Fitting a nanobody to an Aha1-like domain

A binder for this site has to cover a face of strands and loops where a few greasy side chains lie among hydroxyls, lysines and carboxylates. The chemical problem is to bury that surface without stranding its polar groups. The target is the Activator of Hsp90 ATPase homologue 1/2-like C-terminal domain-containing protein from a Flavobacteriales bacterium. All structures and outcomes here are computed, so they are plausible but untested by experiment.

Target: MASIDHMYHIDAPIEKIYKAITSIEGLKDWWTKGAAGKSEVGGKITFSFADEAMCVMNVHSKENNKSLSWICVDGPEDWIGTELSFELTPISGKIRVSFTHAGWKEQNDFFANCNFSWGKYLQSLRLLCETGKGAPYSD

Starting nanobody: QVQLQESGGGLVQPGGSLRLSCAASGSISSINQVGWYRQAPGKQREPVAISYSDGDTAYAEPVKGRFTISRDNAQNKVYLQMNSLKPEDTAVYYCWLWDSRTKKLSWGQGTQVTVSS

Computed backbone of the complex, before any changes:
Amino acid sequence: MASIDHMYHIDAPIEKIYKAITSIEGLKDWWTKGAAGKSEVGGKITFSFADEAMCVMNVHSKENNKSLSWICVDGPEDWIGTELSFELTPISGKIRVSFTHAGWKEQNDFFANCNFSWGKYLQSLRLLCETGKGAPYSD
Amino acid sequence: QVQLQESGGGLVQPGGSLRLSCAASGSISSINQVGWYRQAPGKQREPVAISYSDGDTAYAEPVKGRFTISRDNAQNKVYLQMNSLKPEDTAVYYCWLWDSRTKKLSWGQGTQVTVSS
Repeated sequence: MASIDHMYHIDAPIEKIYKAITSIEGLKDWWTKGAAGKSEVGGKITFSFADEAMCVMNVHSKENNKSLSWICVDGPEDWIGTELSFELTPISGKIRVSFTHAGWKEQNDFFANCNFSWGKYLQSLRLLCETGKGAPYSD
Repeated sequence: QVQLQESGGGLVQPGGSLRLSCAASGSISSINQVGWYRQAPGKQREPVAISYSDGDTAYAEPVKGRFTISRDNAQNKVYLQMNSLKPEDTAVYYCWLWDSRTKKLSWGQGTQVTVSS
């Protein structure tokens, strides 16, 4: 099993970052406007990308201002059963963000493409939190 | 590929109701996600309501408590009951489904809903 891992820092209050990753309105502002669902633990969130793609996440766990994880239950074949997680750690006036997309069966071209795309959208999250304006998926 | 056709749109006063219907050309019983999206003038298409095959549903925050999605798998239809309509609900409404087996999205042609006094 392989994982996609990203670590970076965001210069914003931890509460703002946590709200951006745990609320439907936050997810719409950095990842895709096609986000809809129930963000409580055990809820489902659907993420749609116009005509191109869709995935459904079960909200697996949350710890206030610390962590979030989702399990993918529908979407691209390689994503089904994978776990996506964020860990937030205060460091010297900034917040360390660790993102993991774990449980890939193989590191194929799709894995490589998703690794690049996650970098793009994690930067969108940084822009949202630091400036108020993200760059979510758009047609 | 499944073809989708919406109906039931129109002009309605604020506070009114409409029922949108979506007819599918093939079976929707195996389709995990069917739903309604809308596109207001100058905005991106956004989800309104989703029905999952296990009976669970999800709604966009502005429509919760006012809109109800349902599906009739025997008739291959999806419905959107829209109550307490507001001018902000004015949009083209699209029926939509995701076929997880083929990885294909299908969209209808859209039906206009206009809420105006």

Numbering runs sequentially along each chain and follows no antibody scheme. Substitutions are always in the binder, and each mutant is built on and compared with the template, the best design so far.

In the binder's CDR1, Gln33 hydrogen-bonds to target Thr46 and rests against Thr46, Met54 and Val56. True or false: Q33E would outperform the template in binding the target.

Prediction: True, by a wide margin, and it becomes the template. Glu33 stays against Met54 and Val56, but loses the Thr46 bond and touches target Asp74, a like charge. These contacts do not explain the gain.

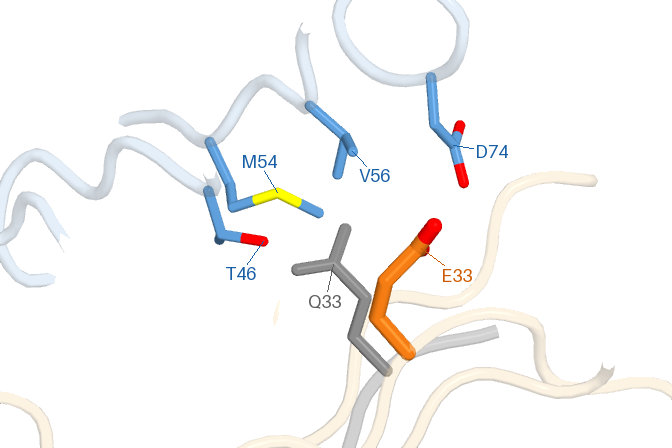
Q33E beside target Thr46, Met54, Val56 and Asp74, with the old side chain gray, the new one orange and target residues blue. These views use one predicted model apiece and draw its polar contacts as dashes; only those that persist from model to model count as bonds in the text.

Ile31, also in CDR1, has no lasting contact with the target. Briefly: what does I31T do to binding?

Prediction: It impairs it, and the template stays. Thr31 makes no steady contact either, and binder Ser100 gains a hydrogen bond to target Asp74. The cost may be indirect, perhaps through loop shape.

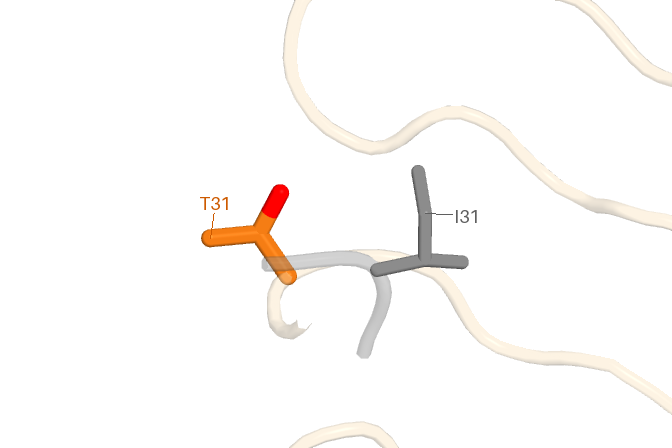
I31T, with no target residue near enough to draw.

In CDR3, Ser100 grazes target Asp74, while Lys103 lies against target Glu77 in a salt bridge. How does S100K/K103R compare with the template in affinity?

Prediction: It falls short and is dropped. Lys100 only brushes Asp74, Arg103 only brushes target Pro76 and Glu77, and binder Trp98 loses its hydrogen bond to Asp74. The added positive charge forms no new ion pair, and the lost bonds probably account for the decline.

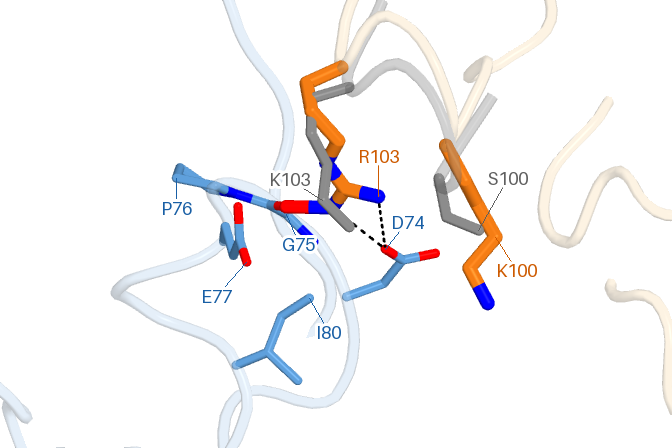
S100K/K103R near target Asp74, Gly75, Pro76 and Glu77.

Asp56 in CDR2 forms a salt bridge with target Lys38, and Leu105 in CDR3 leans on target Asp51 and Met54. With D56N/L105S, would the binder hold on more firmly?

Prediction: No, far less firmly, so the template stands. The model finds no reliable way to dock this mutant. One substitution removes a charge and the other a hydrophobic side chain, and either could be responsible.

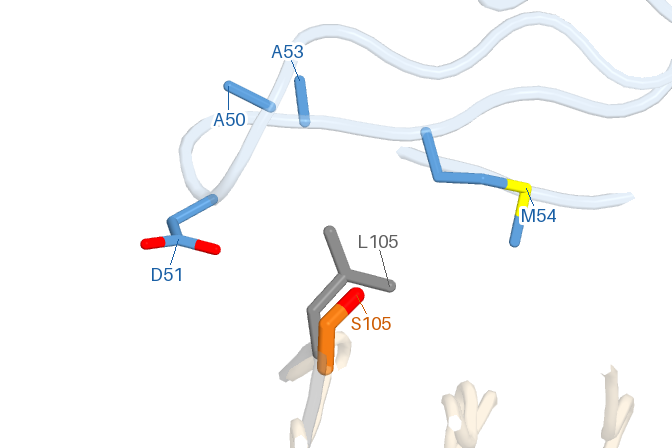
L105S laid onto the template's pose, near target Asp51, Ala53 and Met54.

Asn32 in CDR1 just reaches target Asp74. Tyr52 in CDR2 lies along target Lys44 and hydrogen-bonds to Thr46. True or false: N32Y/Y52P would outperform the template.

Prediction: False, it would badly underperform and is discarded. Its placement on the target is uncertain. Proline cannot supply the bond to Thr46 and may distort CDR2, though the bulk of Tyr32 could also matter.

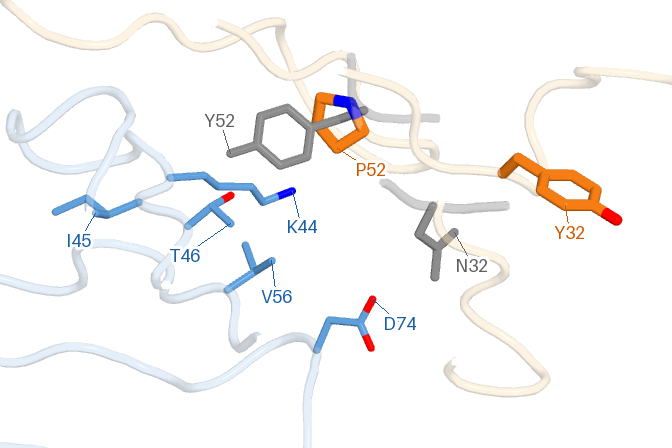
N32Y/Y52P near target Lys44, Thr46, Val56 and Asp74.

Thr57 in CDR2 hydrogen-bonds to target Lys38 through its backbone. Briefly: what does T57N do to binding?

Prediction: It has essentially no effect, and the template keeps Thr57. Asn57 makes the same bond, presumably because a backbone contact asks little of the side chain.

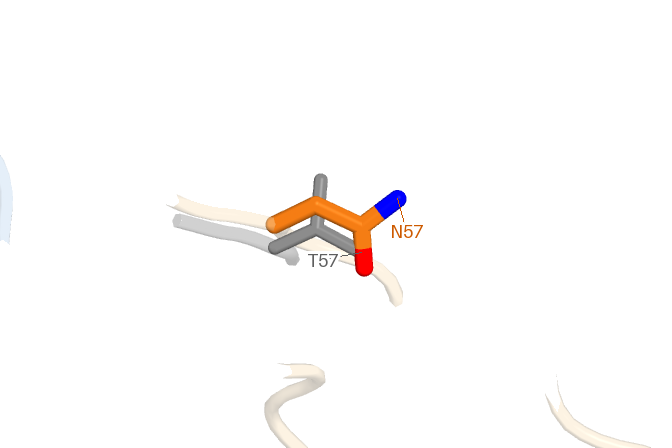
T57N, with no target residue in drawing range.

The binder's Tyr52 rests on target Lys44 and bonds to Thr46. How does Y52V alone compare with the template in affinity?

Prediction: It falls far short and is not kept. No dependable complex emerges. This single substitution shows that the position matters, probably because valine is short and has no polar group to offer Thr46.

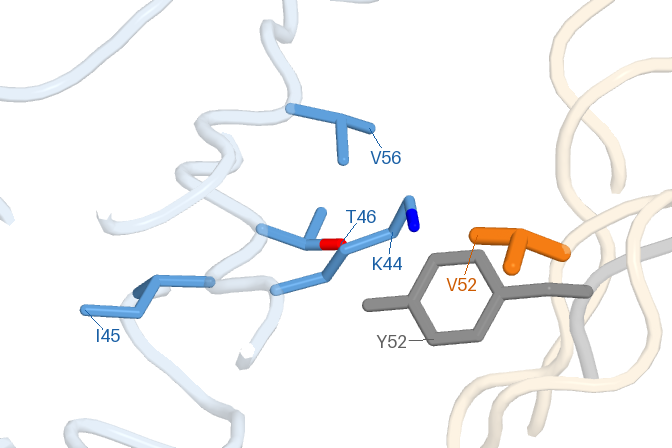
Y52V near target Lys44, Ile45, Thr46 and Val56.

The binder's Asn32 and Ser100 both skim target Asp74. Had the template carried N32M/S100R, would it grip the target more firmly?

Prediction: No, much less firmly, and the template is unchanged. Yet Met32 now presses against Asp74, and Arg100 forms a salt bridge with it. Crowding a carboxylate and stripping away its water may cost more than the ion pair repays, but the contacts alone do not explain the loss.

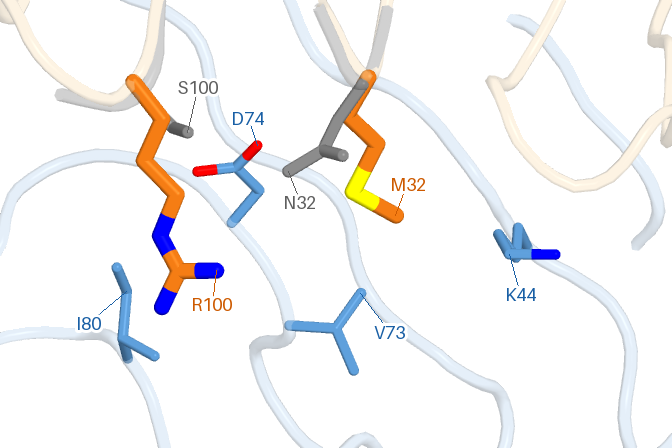
N32M/S100R near target Lys44, Val73, Asp74 and Ile80.

Thr57 holds target Lys38 by a backbone bond, and Leu105 touches target Asp51 and Met54. True or false: T57I/L105I would outperform the template.

Prediction: True, and both substitutions carry forward. Ile57 keeps the backbone bond, and Ile105 touches Asp51 but leaves Met54. Binder Trp96 now covers Met54, and binder Glu46 gains a salt bridge with target Lys28. The interface may have settled into a better fit, though neither substitution can take sole credit.

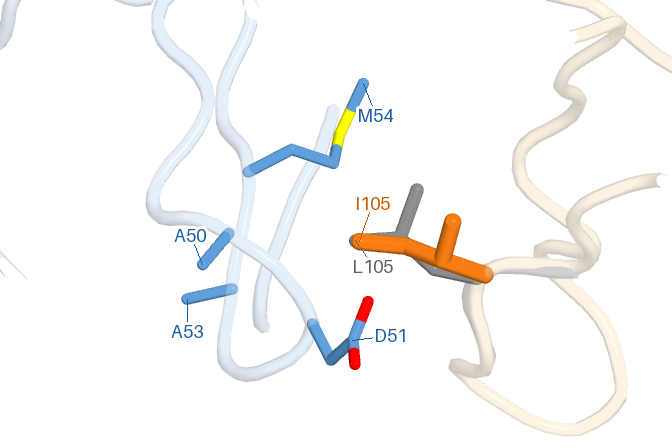
L105I near target Ala50, Asp51, Ala53 and Met54.

In this template, Lys103 rests on target Glu77 and Ile105 on target Asp51. Briefly: what does K103R/I105L do to binding?

Prediction: It severely impairs it, so both are dropped. The mutant has no well-defined docking position. Leu105 was tolerated in earlier templates, which casts some suspicion on arginine's broader head group, but the effects are not separated.

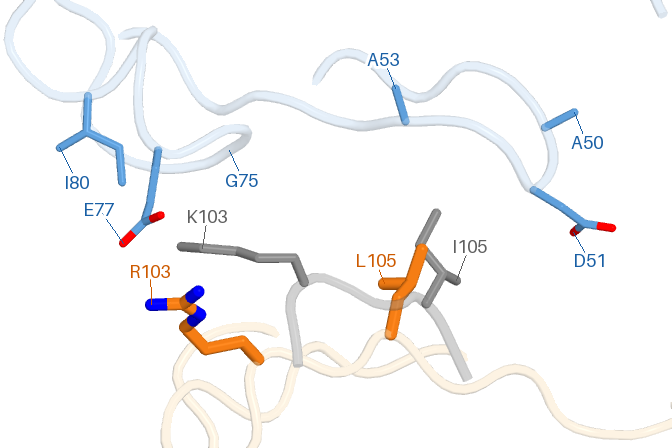
K103R/I105L laid onto the template's pose, near target Asp51, Ala53, Gly75 and Glu77.

Tyr52 now contacts target Lys44 and Val56 and bonds to Thr46, while its CDR2 neighbor Asp54 forms a salt bridge with Lys44. How does Y52F/D54H compare with the template in affinity?

Prediction: It falls well below the template, which remains. The model cannot place it with confidence. Phenylalanine keeps the ring but lacks the hydroxyl, and histidine lacks the negative charge, so two polar links are probably lost together.

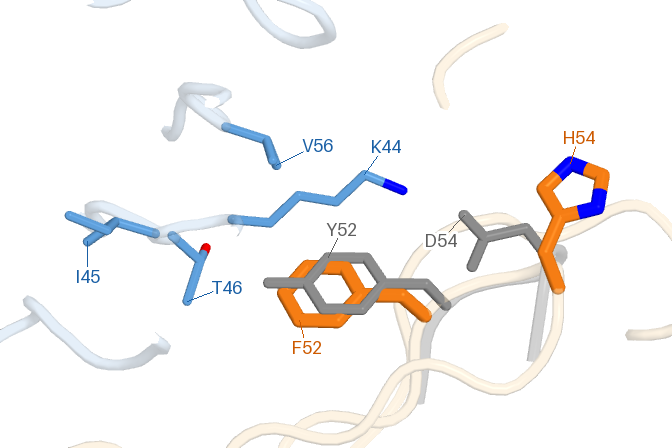
Y52F/D54H near target Lys44, Ile45, Thr46 and Val56.

The binder's Lys103 lies against target Glu77. With K103T, would the binder hold on more firmly?

Prediction: No, far less firmly, and lysine stays. No convincing bound arrangement is found. Threonine is short and neutral, so lysine's reach, its charge or both seem important beside this acidic residue.

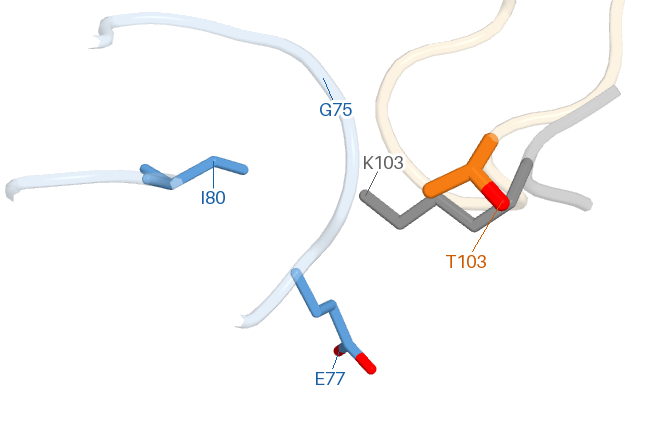
K103T laid onto the template's pose, near target Gly75, Glu77 and Ile80.

Ile57 meets target Lys38 through a backbone hydrogen bond. True or false: I57L would outperform the template.

Prediction: False, the two would roughly tie, and Ile57 is retained. Leu57 preserves the bond, again suggesting latitude in this side chain.

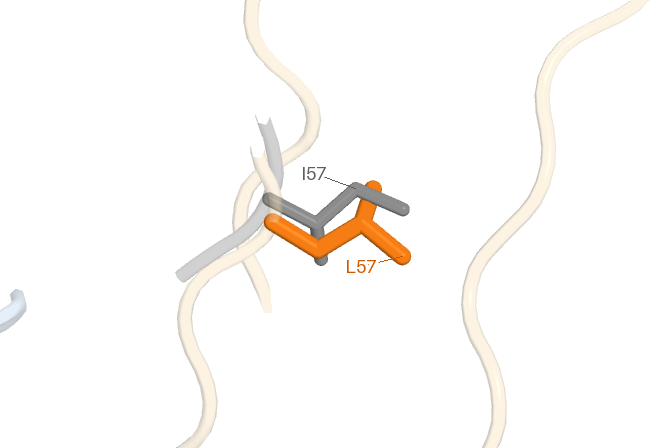
I57L, with no target residue close enough to show.

Ile50 in CDR2 sits against target Thr46, while Tyr52 bonds to Thr46 and touches target Lys44 and Val56. Briefly: what does I50L/Y52Q do to binding?

Prediction: It improves it, giving a new template. Leu50 reaches target Ala36 as well as Thr46, and Gln52 keeps the hydrogen bond without the ring's packing. Binder Glu33 leaves target Val56 and the like-charged Asp74 to bond with Thr46, while binder Trp98 settles against Asp74. Fuller packing and less repulsion may both help, and position 52 seems to need a hydrogen-bonding group more than a ring.

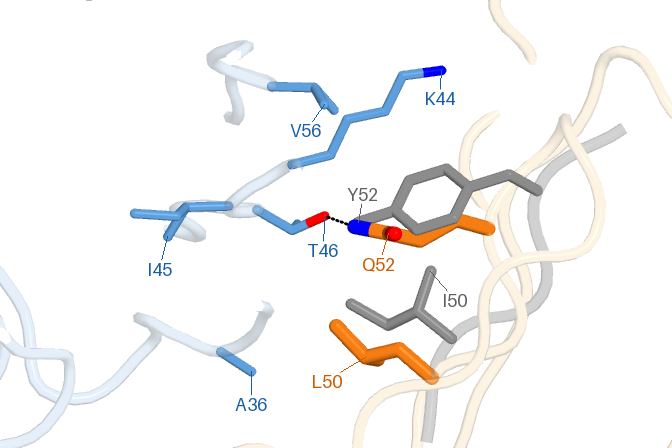
I50L/Y52Q near target Ala36, Lys44, Thr46 and Val56.

Glu33 now touches and bonds to target Thr46, and Ile105 lies on target Ala53 and Met54. How does E33M/I105L compare with the template in affinity?

Prediction: It falls far short and is set aside. Its docking is unresolved. Methionine cannot replace the bond to Thr46 and may fit poorly, but this is also the second pair containing I105L to fare badly, so either could be at fault.

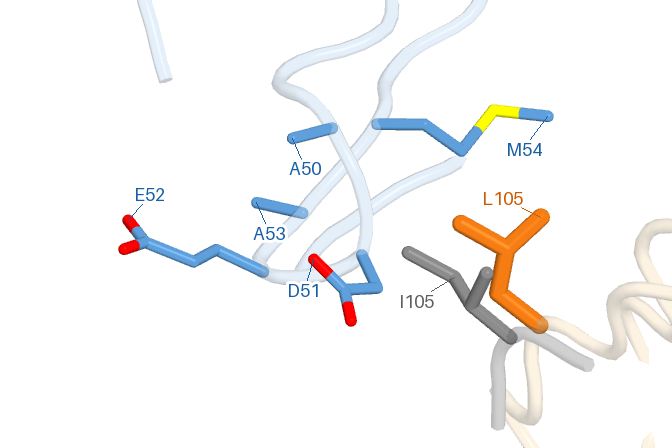
I105L near target Asp51, Glu52, Ala53 and Met54.

Leu50 covers target Ala36 and Thr46, while Ile57 now only grazes target Lys38. Had the template carried L50V/I57V, would it grip more firmly?

Prediction: No, much less firmly, and the template stands. Val50 loses Thr46 and scarcely reaches Ala36, while Val57 still grazes Lys38. Binder Glu33 and Tyr37 lose their packing against target Thr46 and Ser48, and binder Glu46 loses its salt bridge to target Lys28. Since position 57 has tolerated other changes, a gap left by Val50 is the likelier cause.

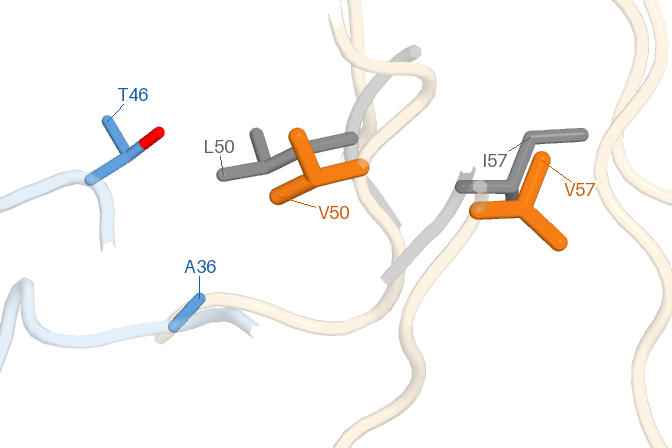
L50V/I57V near target Ala36 and Thr46.

The binder's Glu33 and Gln52 both hydrogen-bond to target Thr46, which Glu33 also packs against. True or false: E33V/Q52Y would outperform the template.

Prediction: True, and both are kept. Val33 only brushes target Thr46 and Met54, while Tyr52 bonds to Thr46 and lies along Lys44 again. Binder Asn32 gains a hydrogen bond to target Asp74, and binder Asp56 gains salt bridges to target Lys38 and Lys44, although Leu50 loses target Ala36. A compact residue at 33 may leave room for these neighbors to engage, but neither substitution is isolated.

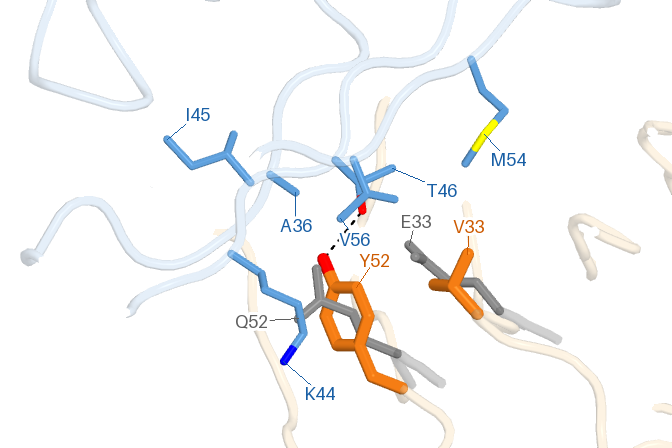
E33V/Q52Y near target Lys44, Thr46, Met54 and Val56.

This last mutant is the best overall. It differs from the start by Q33V/I50L/T57I/L105I, has a confidently modelled interface, and is predicted to bind far better.

Final nanobody: QVQLQESGGGLVQPGGSLRLSCAASGSISSINVVGWYRQAPGKQREPVALSYSDGDIAYAEPVKGRFTISRDNAQNKVYLQMNSLKPEDTAVYYCWLWDSRTKKISWGQGTQVTVSS

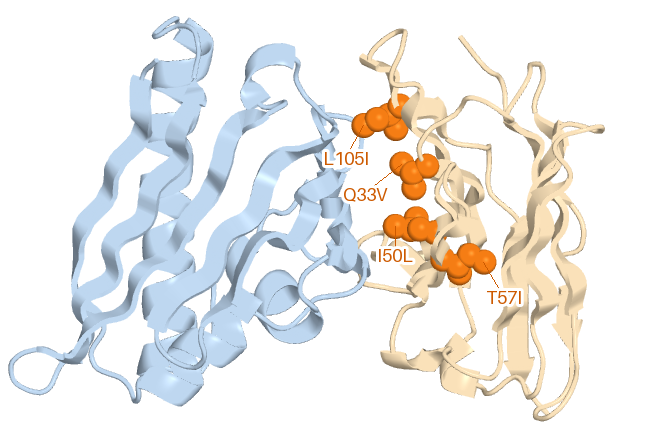
The final complex, with the target pale blue, the binder pale orange and side chains that differ from the start as orange spheres.

The predictions favor a binder that meets target Thr46 with a long hydrogen-bonding side chain at 52, tyrosine or glutamine, and with leucine packed alongside at 50. Single substitutions support keeping a polar group at 52 and lysine at 103, opposite target Glu77. Paired substitutions suggest keeping Asp54 and Asp56 opposite target Lys44 and Lys38, and Ile105 over target Ala53 and Met54. The binder's Trp96 and Trp98 also cover Met54, and Tyr37, Glu46 and Trp107 form polar links to target Ser48, Lys28 and Asp51, though none of these five is varied.

Binder position 33 accepts glutamate or valine, depending on its neighbors, and 57 accepts several side chains. The predictions argue against valine at 52, threonine at 103 and threonine at 31, even though that last position lacks steady target contact. Less directly, they discourage a shorter residue at 50, arginine at 103, and bulky residues at 32 and 100 around target Asp74, even when these add a salt bridge.